Nanobody design against aspartate 1-decarboxylase

The target is aspartate 1-decarboxylase: MLRSKIHRATVTETRLDYEGSITIDENLVEKSGMWNGEKVLVADVNNGNRFETYILPGKRGSGIIAINGASAHLCKEGDKVIIMGFELTDEPIRAHVLLVDGTNKISRELVY

The starting nanobody, numbered sequentially rather than by an antibody scheme, is: EVQLVESGGGLVQAGGSLRLSCVASGITFSSRLMAWYRQPPGNERDWVATIFRDLTSYADSVKGRFTVSRDNAKNTLYLQMNSLEPEDTATYYCWDNRNDIWGQGTLVTVSS

Structure prediction before any mutation:
């Protein structure tokens, strides 16, 4: 089931020479209910590419969204992405969805 | 070598204004993610403002009073601080995301 989503975040950096991961402002990770090291699905709105990667925490407040490793070939700095965390569960869960602005500051929170 | 140097700090009365500068050497500032942080005495470093391309965002405590900007020709990041309050007393740091470096900081003291 969808557990967490960060909707239309802006890619602030791509880093080919890093281990495969997505660096996300730790405020966003915590507020969305995602975890460090969690596997997420990332969809690039601008080009339609999709990939799975793992979360690393970024500096709080910075608005960082960095695509690291080979996945950096699939995104460009400035692209909008949807970052989705899922949970395998036998109970209904409510998803936390964050809407962010162009600097990845939280603009709205939704719980479904 | 990449280096950031903050300046413009000092003692100011409540309600006053200061403009901080952060000059970079060894890098070009254009469009990259940069931020201002501050560390109040005896406290952790808190986020103040972010700039990415031509977009800006601010911590709620400074919104409407502080303005971040940059001058790419001078390779300089600015923080204009108006209507200063004693709670704004801190050492202010500029931060470059790409290289994960800080400047040395510039002290701002706001007296009542």
């Amino acid at each position: 089931m969808l557990r967490s989503k960060i909707h239309r975040a802006t890619v602030t950096e791509t880093r080919l020479d890093y281990e495969g991961s997505i660096t996300i402002d730790e405020n966003l990770v915590e507020k969305s209910g995602m975890w460090n090291g969690e596997k997420v699905l990332v969809a690039d709105v601008n080009n339609g590419n999709r990939f799975e990667t793992y979360i690393l925490p970024g500096k709080r407040g910075s608005g960082i969204i960095a695509i690291n490793g080979a996945s950096a070939h699939l995104c460009k700095e400035g692209d909008k992405v949807i970052i989705m965390g899922f949970e395998l569960t036998d109970e209904p869960i409510r998803a936390h969805v964050l809407l962010v602005d162009g600097t990845n500051k939280i603009s709205r929170e939704l719980v479904y | 070598e990449v280096q950031l140097v903050e300046s413009g700090g000092g003692l100011v009365q409540a309600g006053g204004s200061l403009r901080l500068s952060c000059v970079a050497s060894g890098i070009t500032f254009s469009s990259r993610l940069m931020a201002w942080y501050r560390q109040p005495p005896g406290n952790e470093r808190d986020w103040v403002a972010t700039i990415f391309r031509d977009l800006t965002s601010y911590a709620d405590s400074v919104k409407g009073r502080f303005t971040v900007s940059r001058d790419n020709a001078k390779n300089t990041l600015y923080l204009q601080m108006n209507s200063l309050e004693p709670e704004d007393t801190a050492t202010y740091y500029c931060w470059d995301n790409r290289n994960d470096i800080w400047g040395q900081g510039t002290l701002v003291t706001v007296s009542s």

All structures and binding effects here are computed predictions, and none was measured in an experiment.

1. What does F52→G do to the starting design, our first reference? Binder F52, in CDR2, rests against target T12 and E77. Predicted affinity decreases sharply, and the reference stands. The variant cannot be placed reliably on the target. Glycine removes the whole ring and loosens the backbone, so a supporting surface is probably lost.

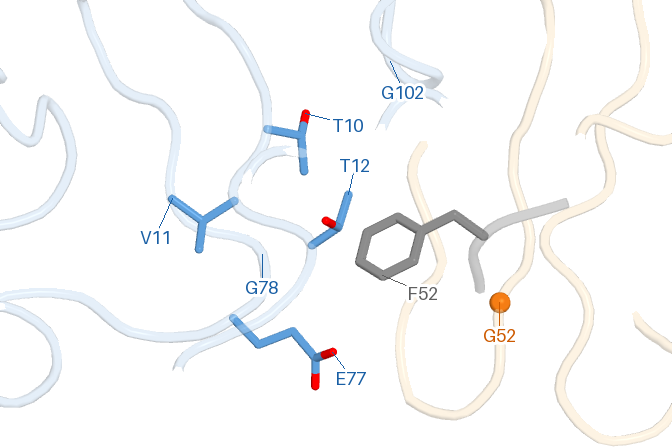
F52→G is shown near target T10, T12 and E77, with the old side chain in gray, the new one in orange and target residues in blue. Each close-up shows one of several predicted models, with close polar atoms joined by dashes; the text goes by what most predictions agree on, which may be fewer bonds.

2. How does the binder respond to R32→K/Y58→N? R32, in CDR1, has no lasting contact with the target, while the backbone of Y58, in CDR2, hydrogen-bonds to target K105. The result is a predicted gain, and this pair enters the reference. K32 forms a salt bridge with target E77, N58 keeps the backbone bond, and binder K63 no longer sits near the like charge of target K105. Better charge pairing may explain the gain, though neither change can be credited alone.

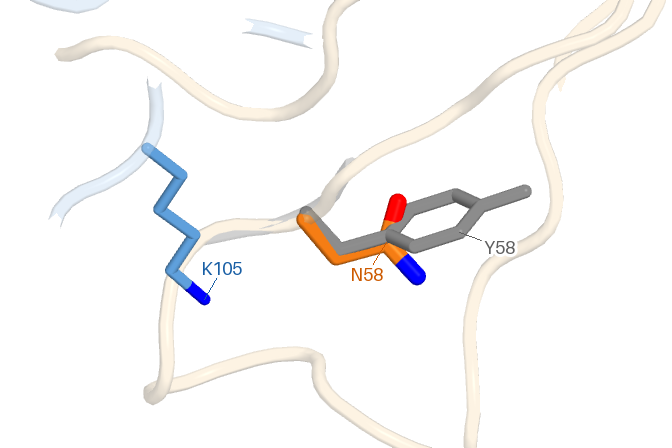
Y58→N is shown beside target K105.

3. What follows from R53→Q in CDR2? The arginine hydrogen-bonds to the backbone of target E77. A large predicted loss follows, so R53 stays. Q53 holds no stable contact, the binder shifts, and its F52 comes away from target E77. Glutamine can also donate hydrogen bonds, but it is shorter and uncharged, which suggests that arginine's reach or charge matters beside this acidic residue.

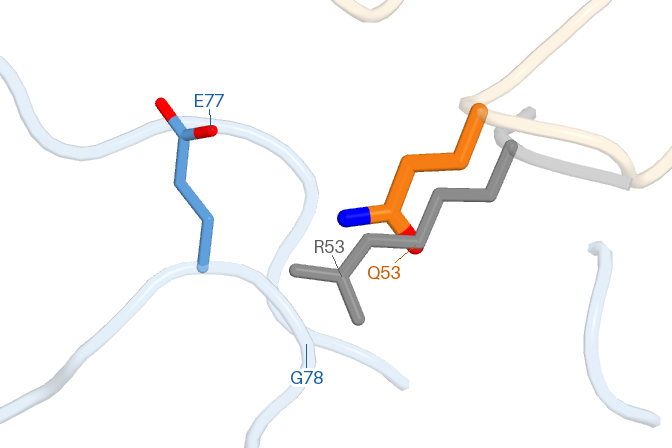
R53→Q is shown near target E77 and G78.

4. What happens with L33→Q/N58→D? Binder L33, in CDR1, lies against target T12 and I64, and N58 makes its backbone bond to target K105. Predicted affinity falls steeply, and both changes are dropped. No dependable bound arrangement emerges. A polar amide may be a poor substitute for leucine against the hydrocarbon of target I64, but the aspartate could also contribute.

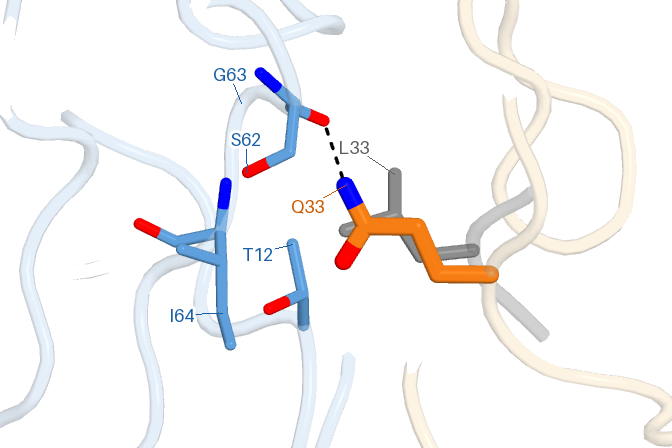
L33→Q is shown among target T12, S62, G63 and I64.

5. What is the effect of N97→S in CDR3? The asparagine hydrogen-bonds to target E13 and leans on target I64. Predicted affinity increases, making this variant the reference. Serine keeps the bond to E13 and adds one through its own backbone to target R15, although binder T50 loses its bond to the backbone of target G61. The smaller side chain plausibly lets the loop settle closer to R15.

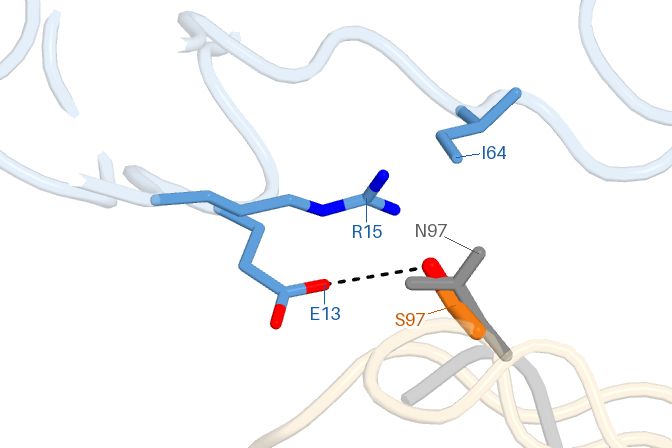
N97→S is shown with target E13, R15 and I64.

6. How does L33→N/R98→I fare? Binder L33 covers target T12 and I64, while R98, in CDR3, lies against target E13 and hydrogen-bonds to it through the binder's backbone. The predicted loss is large, and the reference is unchanged. The model finds no convincing placement. As in round 4, position 33 turns polar, but a positive charge beside E13 also disappears, so either change could be responsible.

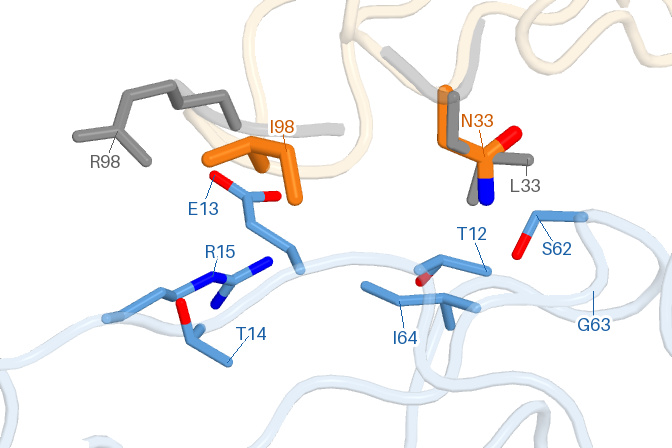
L33→N/R98→I is laid onto the earlier design's pose, near target T12, E13, R15 and I64.

7. What comes of K32→W/T50→K? Binder K32 touches target E77 and forms a salt bridge with it. T50, in CDR2, sits against target S62 and hydrogen-bonds to its backbone. Predicted affinity decreases greatly, so neither change is kept. W32 finds no steady partner, while K50 bonds to the backbones of target G61 and T103 and touches S62 and T103. The binder shifts, and its S97 loses the bond to target R15. The missing salt bridge, crowding by the long lysine, or both may be the cause.

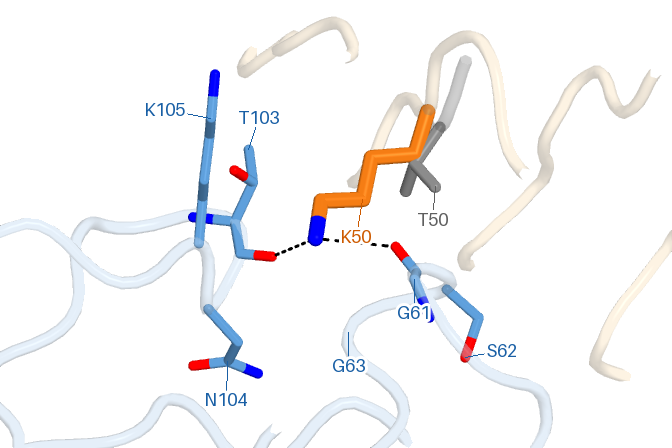
T50→K is shown near target G61, S62 and T103.

8. Where does N58→Y/S97→G lead? Binder N58 has its backbone bond to target K105, and S97 bonds to target E13 and R15. Predicted affinity is essentially unchanged, and the reference stays. Y58 makes no lasting contact, G97 only grazes target R15 and I64, and binder D60 loses its salt bridge to target K105. Meanwhile binder K32 pairs with target E13, T50 regains target G61, and W95 reaches target I64. These additions may offset the losses.

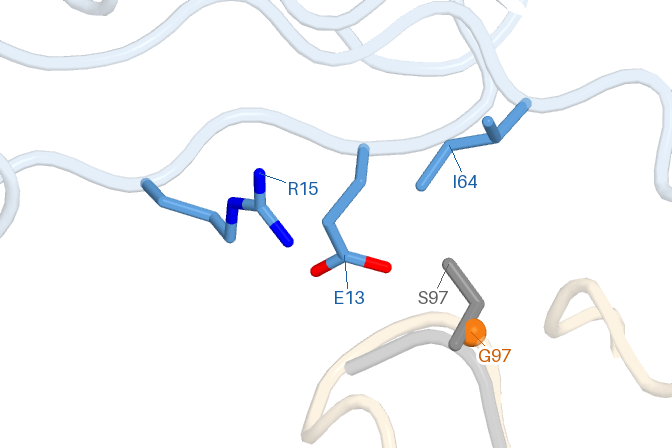
S97→G is shown with target E13, R15 and I64.

9. What does W95→D do in CDR3? The tryptophan lies against target K59 and S62. It brings a predicted loss and is not carried forward. D95 touches K59 and forms a salt bridge with it, but contact with S62 goes, as does the salt bridge from binder D100 to K59. The lysine seems merely to trade acidic partners while losing the broad ring that lay against it.

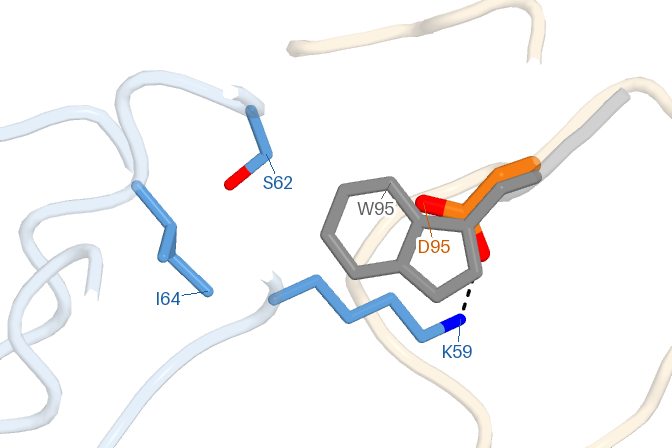
W95→D is shown near target K59, S62 and I64.

10. How does S97→W affect the design? Binder S97 hydrogen-bonds to target E13 and, through its backbone, to R15. Predicted affinity drops a long way, so serine remains. W97 presses against target E13, R15, I64 and A66, and binder L33, Y37 and T50 also pick up contacts, but the hydrogen bonds at position 97 are gone. Since glycine was tolerated in round 8, bulk is a likelier problem than those missing bonds alone.

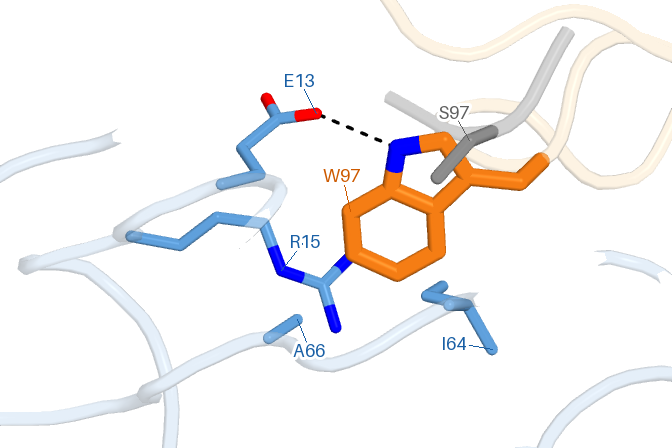
S97→W is shown among target E13, R15, I64 and A66.

11. What happens when CDR2 receives L55→N? The leucine rests on target G102. Predicted affinity holds about level, and the change is set aside. Asparagine touches the same glycine. Binder T50 gains a bond to the backbone of target G61 and contact with T103, while S97 loses its bond to target R15. Position 55 apparently does not need a hydrophobic side chain.

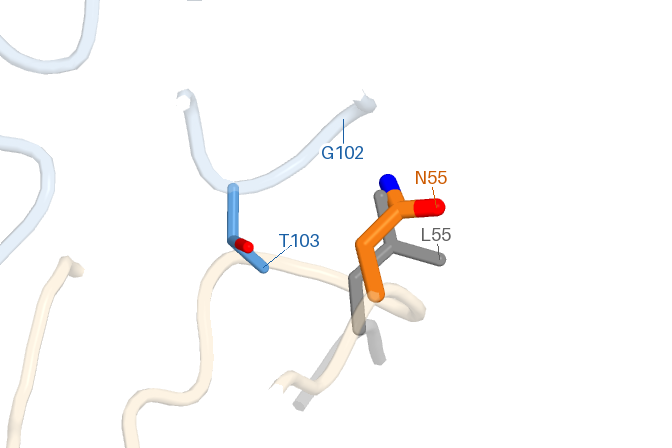
L55→N is shown beside target G102 and T103.

12. What results from W95→V/D100→E, both in CDR3? Binder W95 contacts target K59 and S62, and D100 forms a salt bridge with that K59. There is a heavy predicted loss, and the reference stands. The bound position becomes too uncertain to read contacts from. Glutamate keeps the charge with a longer reach, whereas valine gives up most of tryptophan's surface. Round 9 makes the missing ring a reasonable suspect, without clearing the glutamate.

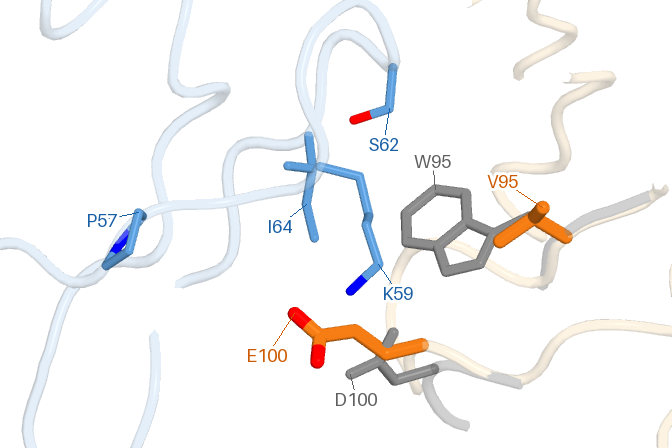
W95→V/D100→E is laid onto the earlier design's pose, near target K59, S62 and I64.

13. What does F52→Q bring? In the present reference, the binder's ring lies across target T10, T12 and E77. Predicted affinity decreases, and F52 is retained. Glutamine touches only T12. Binder R53, S57 and D60 also lose their links to target E77, T103 and K105, respectively. Together with round 1, this suggests that the ring both covers the target and helps position the rest of CDR2.

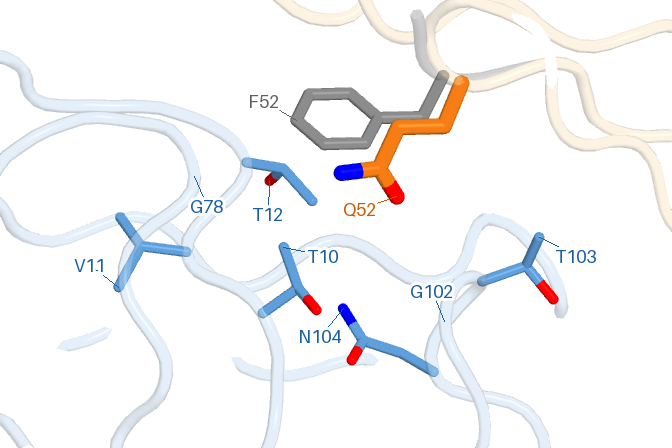
F52→Q is shown near target T10, T12 and G78.

14. How does the design respond to N58→I? Binder N58 reaches target K105 through a backbone hydrogen bond. Neither a clear gain nor a clear loss is predicted, so N58 stays. Isoleucine has no stable contact, and the salt bridge between binder D60 and target K105 disappears. As in round 8, these links to K105 appear dispensable.

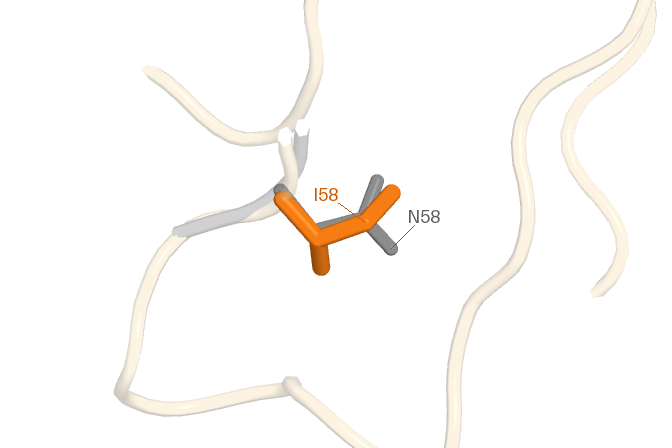
N58→I is shown with no target residue close enough to be drawn.

15. What is the outcome of T50→L/S97→I? Binder T50 touches target S62 and bonds to its backbone, while S97 bonds to target E13 and R15. Predicted affinity decreases drastically, and the pair is discarded. The model gives no trustworthy docking arrangement. Each change replaces a small hydroxyl-bearing side chain with a larger hydrocarbon. Crowding would fit rounds 7 and 10, though the two effects cannot be separated here.

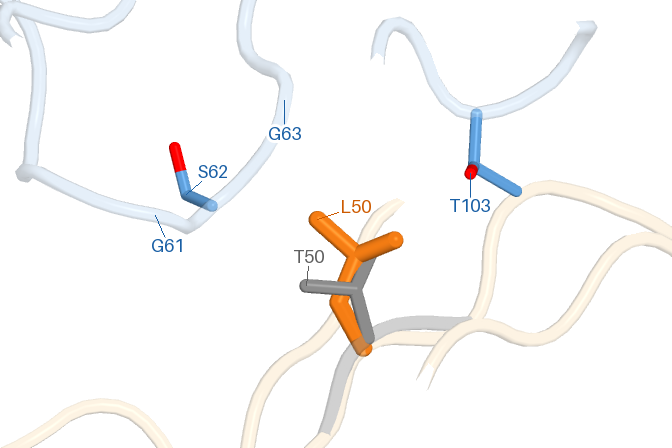
T50→L is laid onto the earlier design's pose, near target G61, S62 and T103.

16. What do we get from F29→I/L55→D? Binder F29, in CDR1, has no regular contact with the target, and L55 rests on target G102. The pair yields a predicted gain and becomes part of the reference. I29 still makes no steady contact, and D55 still touches G102. Framework residue Y37 now lies against target K59, and binder T50 regains its bond to the backbone of target G61. The effect may be indirect, since contacts at the changed positions do not explain it or show which change matters.

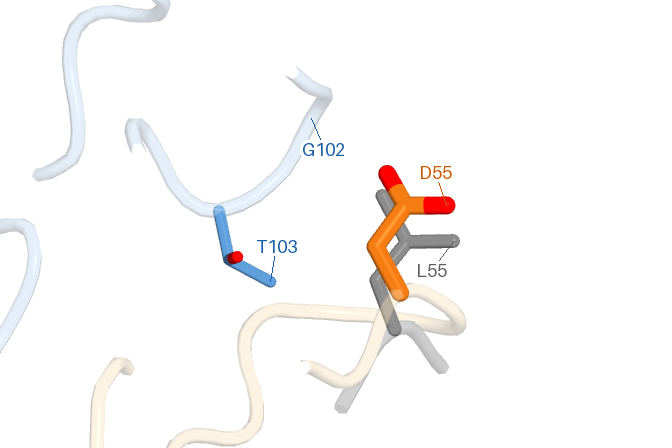
L55→D is shown beside target G102 and T103.

17. What follows from F52→Y/N58→Y? Binder F52 spans target T10, T12 and E77, and N58 has its backbone bond to target K105. Predicted affinity goes down, leaving the reference in place. Y52 keeps T10 and T12 and bonds to the backbones of target V11 and G78, but no longer rests on E77. Y58 keeps the backbone bond, binder L33 gains target S62, and binder D60 loses target K105. The added hydroxyl at 52 may not repay the cost of shedding water, although Y58 could share the responsibility.

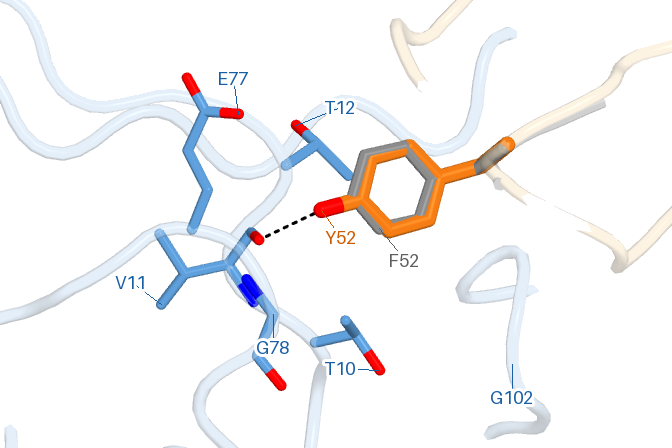
F52→Y is shown among target T10, V11, T12, E77 and G78.

18. How does L33→I/N58→K turn out? Binder L33 sits against target T12 and I64, and N58 bonds through its backbone to target K105. A large loss is predicted, and neither change is adopted. I33 keeps both partners and adds target S62 and G63, while K58 keeps the backbone bond. However, binder Y37 loses its bond to the backbone of target S62, W47 leaves target K105, and F52 leaves target E77. Isoleucine's branching near the backbone may disturb the fit, or K58 may be repelled by target K105.

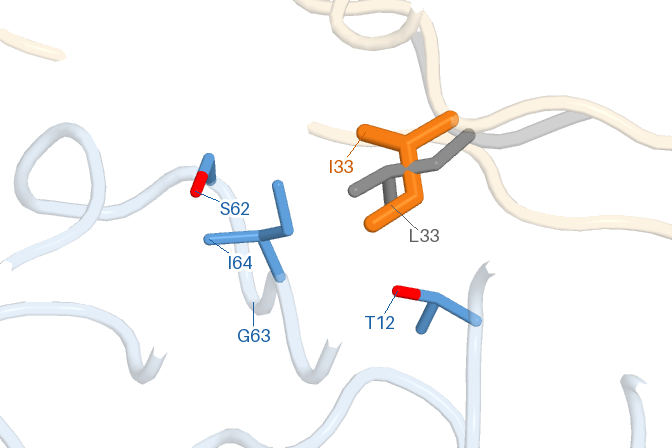
L33→I is shown among target T12, S62, G63 and I64.

19. What does T56→V do in CDR2? The threonine only brushes target T103. Predicted affinity stays much the same, and the reference is kept. Valine, similar in shape but lacking the hydroxyl, makes the same glancing contact, so that hydroxyl probably contributes little.

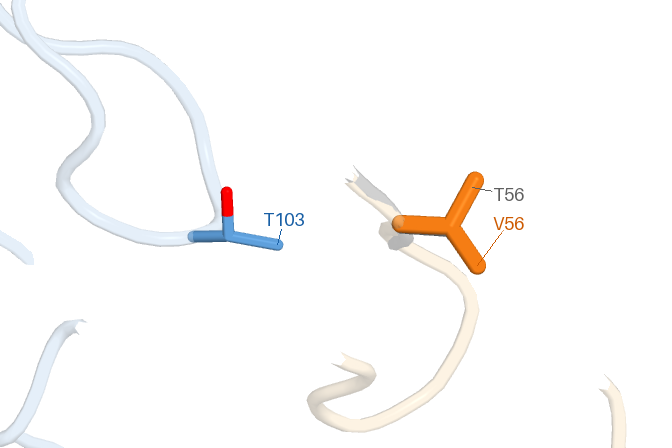
T56→V is shown beside target T103.

The best design overall is the reference from round 16, carrying F29→I/R32→K/L55→D/Y58→N/N97→S. Its interface is modelled with confidence, and its predicted affinity is far higher than that of the starting nanobody.

Its sequence is: EVQLVESGGGLVQAGGSLRLSCVASGITISSKLMAWYRQPPGNERDWVATIFRDDTSNADSVKGRFTVSRDNAKNTLYLQMNSLEPEDTATYYCWDSRNDIWGQGTLVTVSS

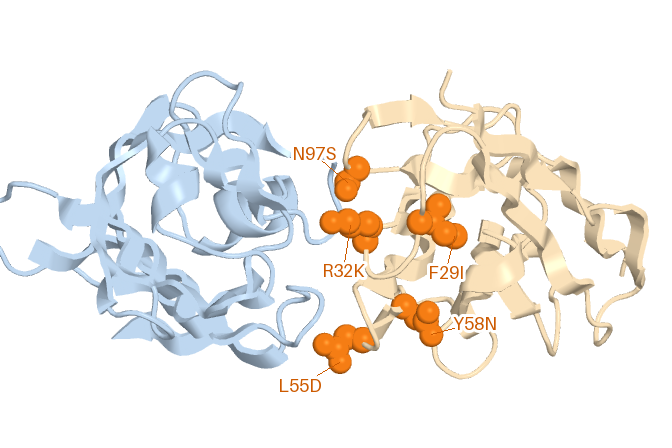
The whole final complex is shown with the target in pale blue, the binder in pale orange and the side chains that differ from the start as orange spheres.

Against this target, the predictions favor a nonpolar center bordered by matched charges. Binder F52 covers target T10, T12 and E77, and W95 lies against target K59 and S62. Both positions appear to need a broad aromatic ring. Leucine is the safest choice at binder position 33, over target T12 and I64, although every replacement there came with a second change. Beside target E77, the predictions favor arginine at binder position 53 and are consistent with lysine at 32. Binder R98 lies against target E13, and D100 supplies a negative charge for target K59.

The target's loop from K59 to S62 offers backbone hydrogen bonds to binder Y37, W47 and T50, while binder W102 adds contact with K59 and S57 bonds to target T103. Of these binder residues only T50 was varied, always in a pair, and the results lean toward keeping it small and polar. Binder position 97 also does best when small, with serine preferred, even though its bonds are not among the steady contacts of the final model. Positions 55, 56 and 58 tolerate at least some uncharged substitutions.

The predictions argue against removing the rings at binder positions 52 and 95, replacing R53 with glutamine, or adding bulk at 97, and more tentatively against bulk at 50 or a polar residue at 33. Extra contacts are no assurance of a predicted gain, especially when they displace ones the binder already makes.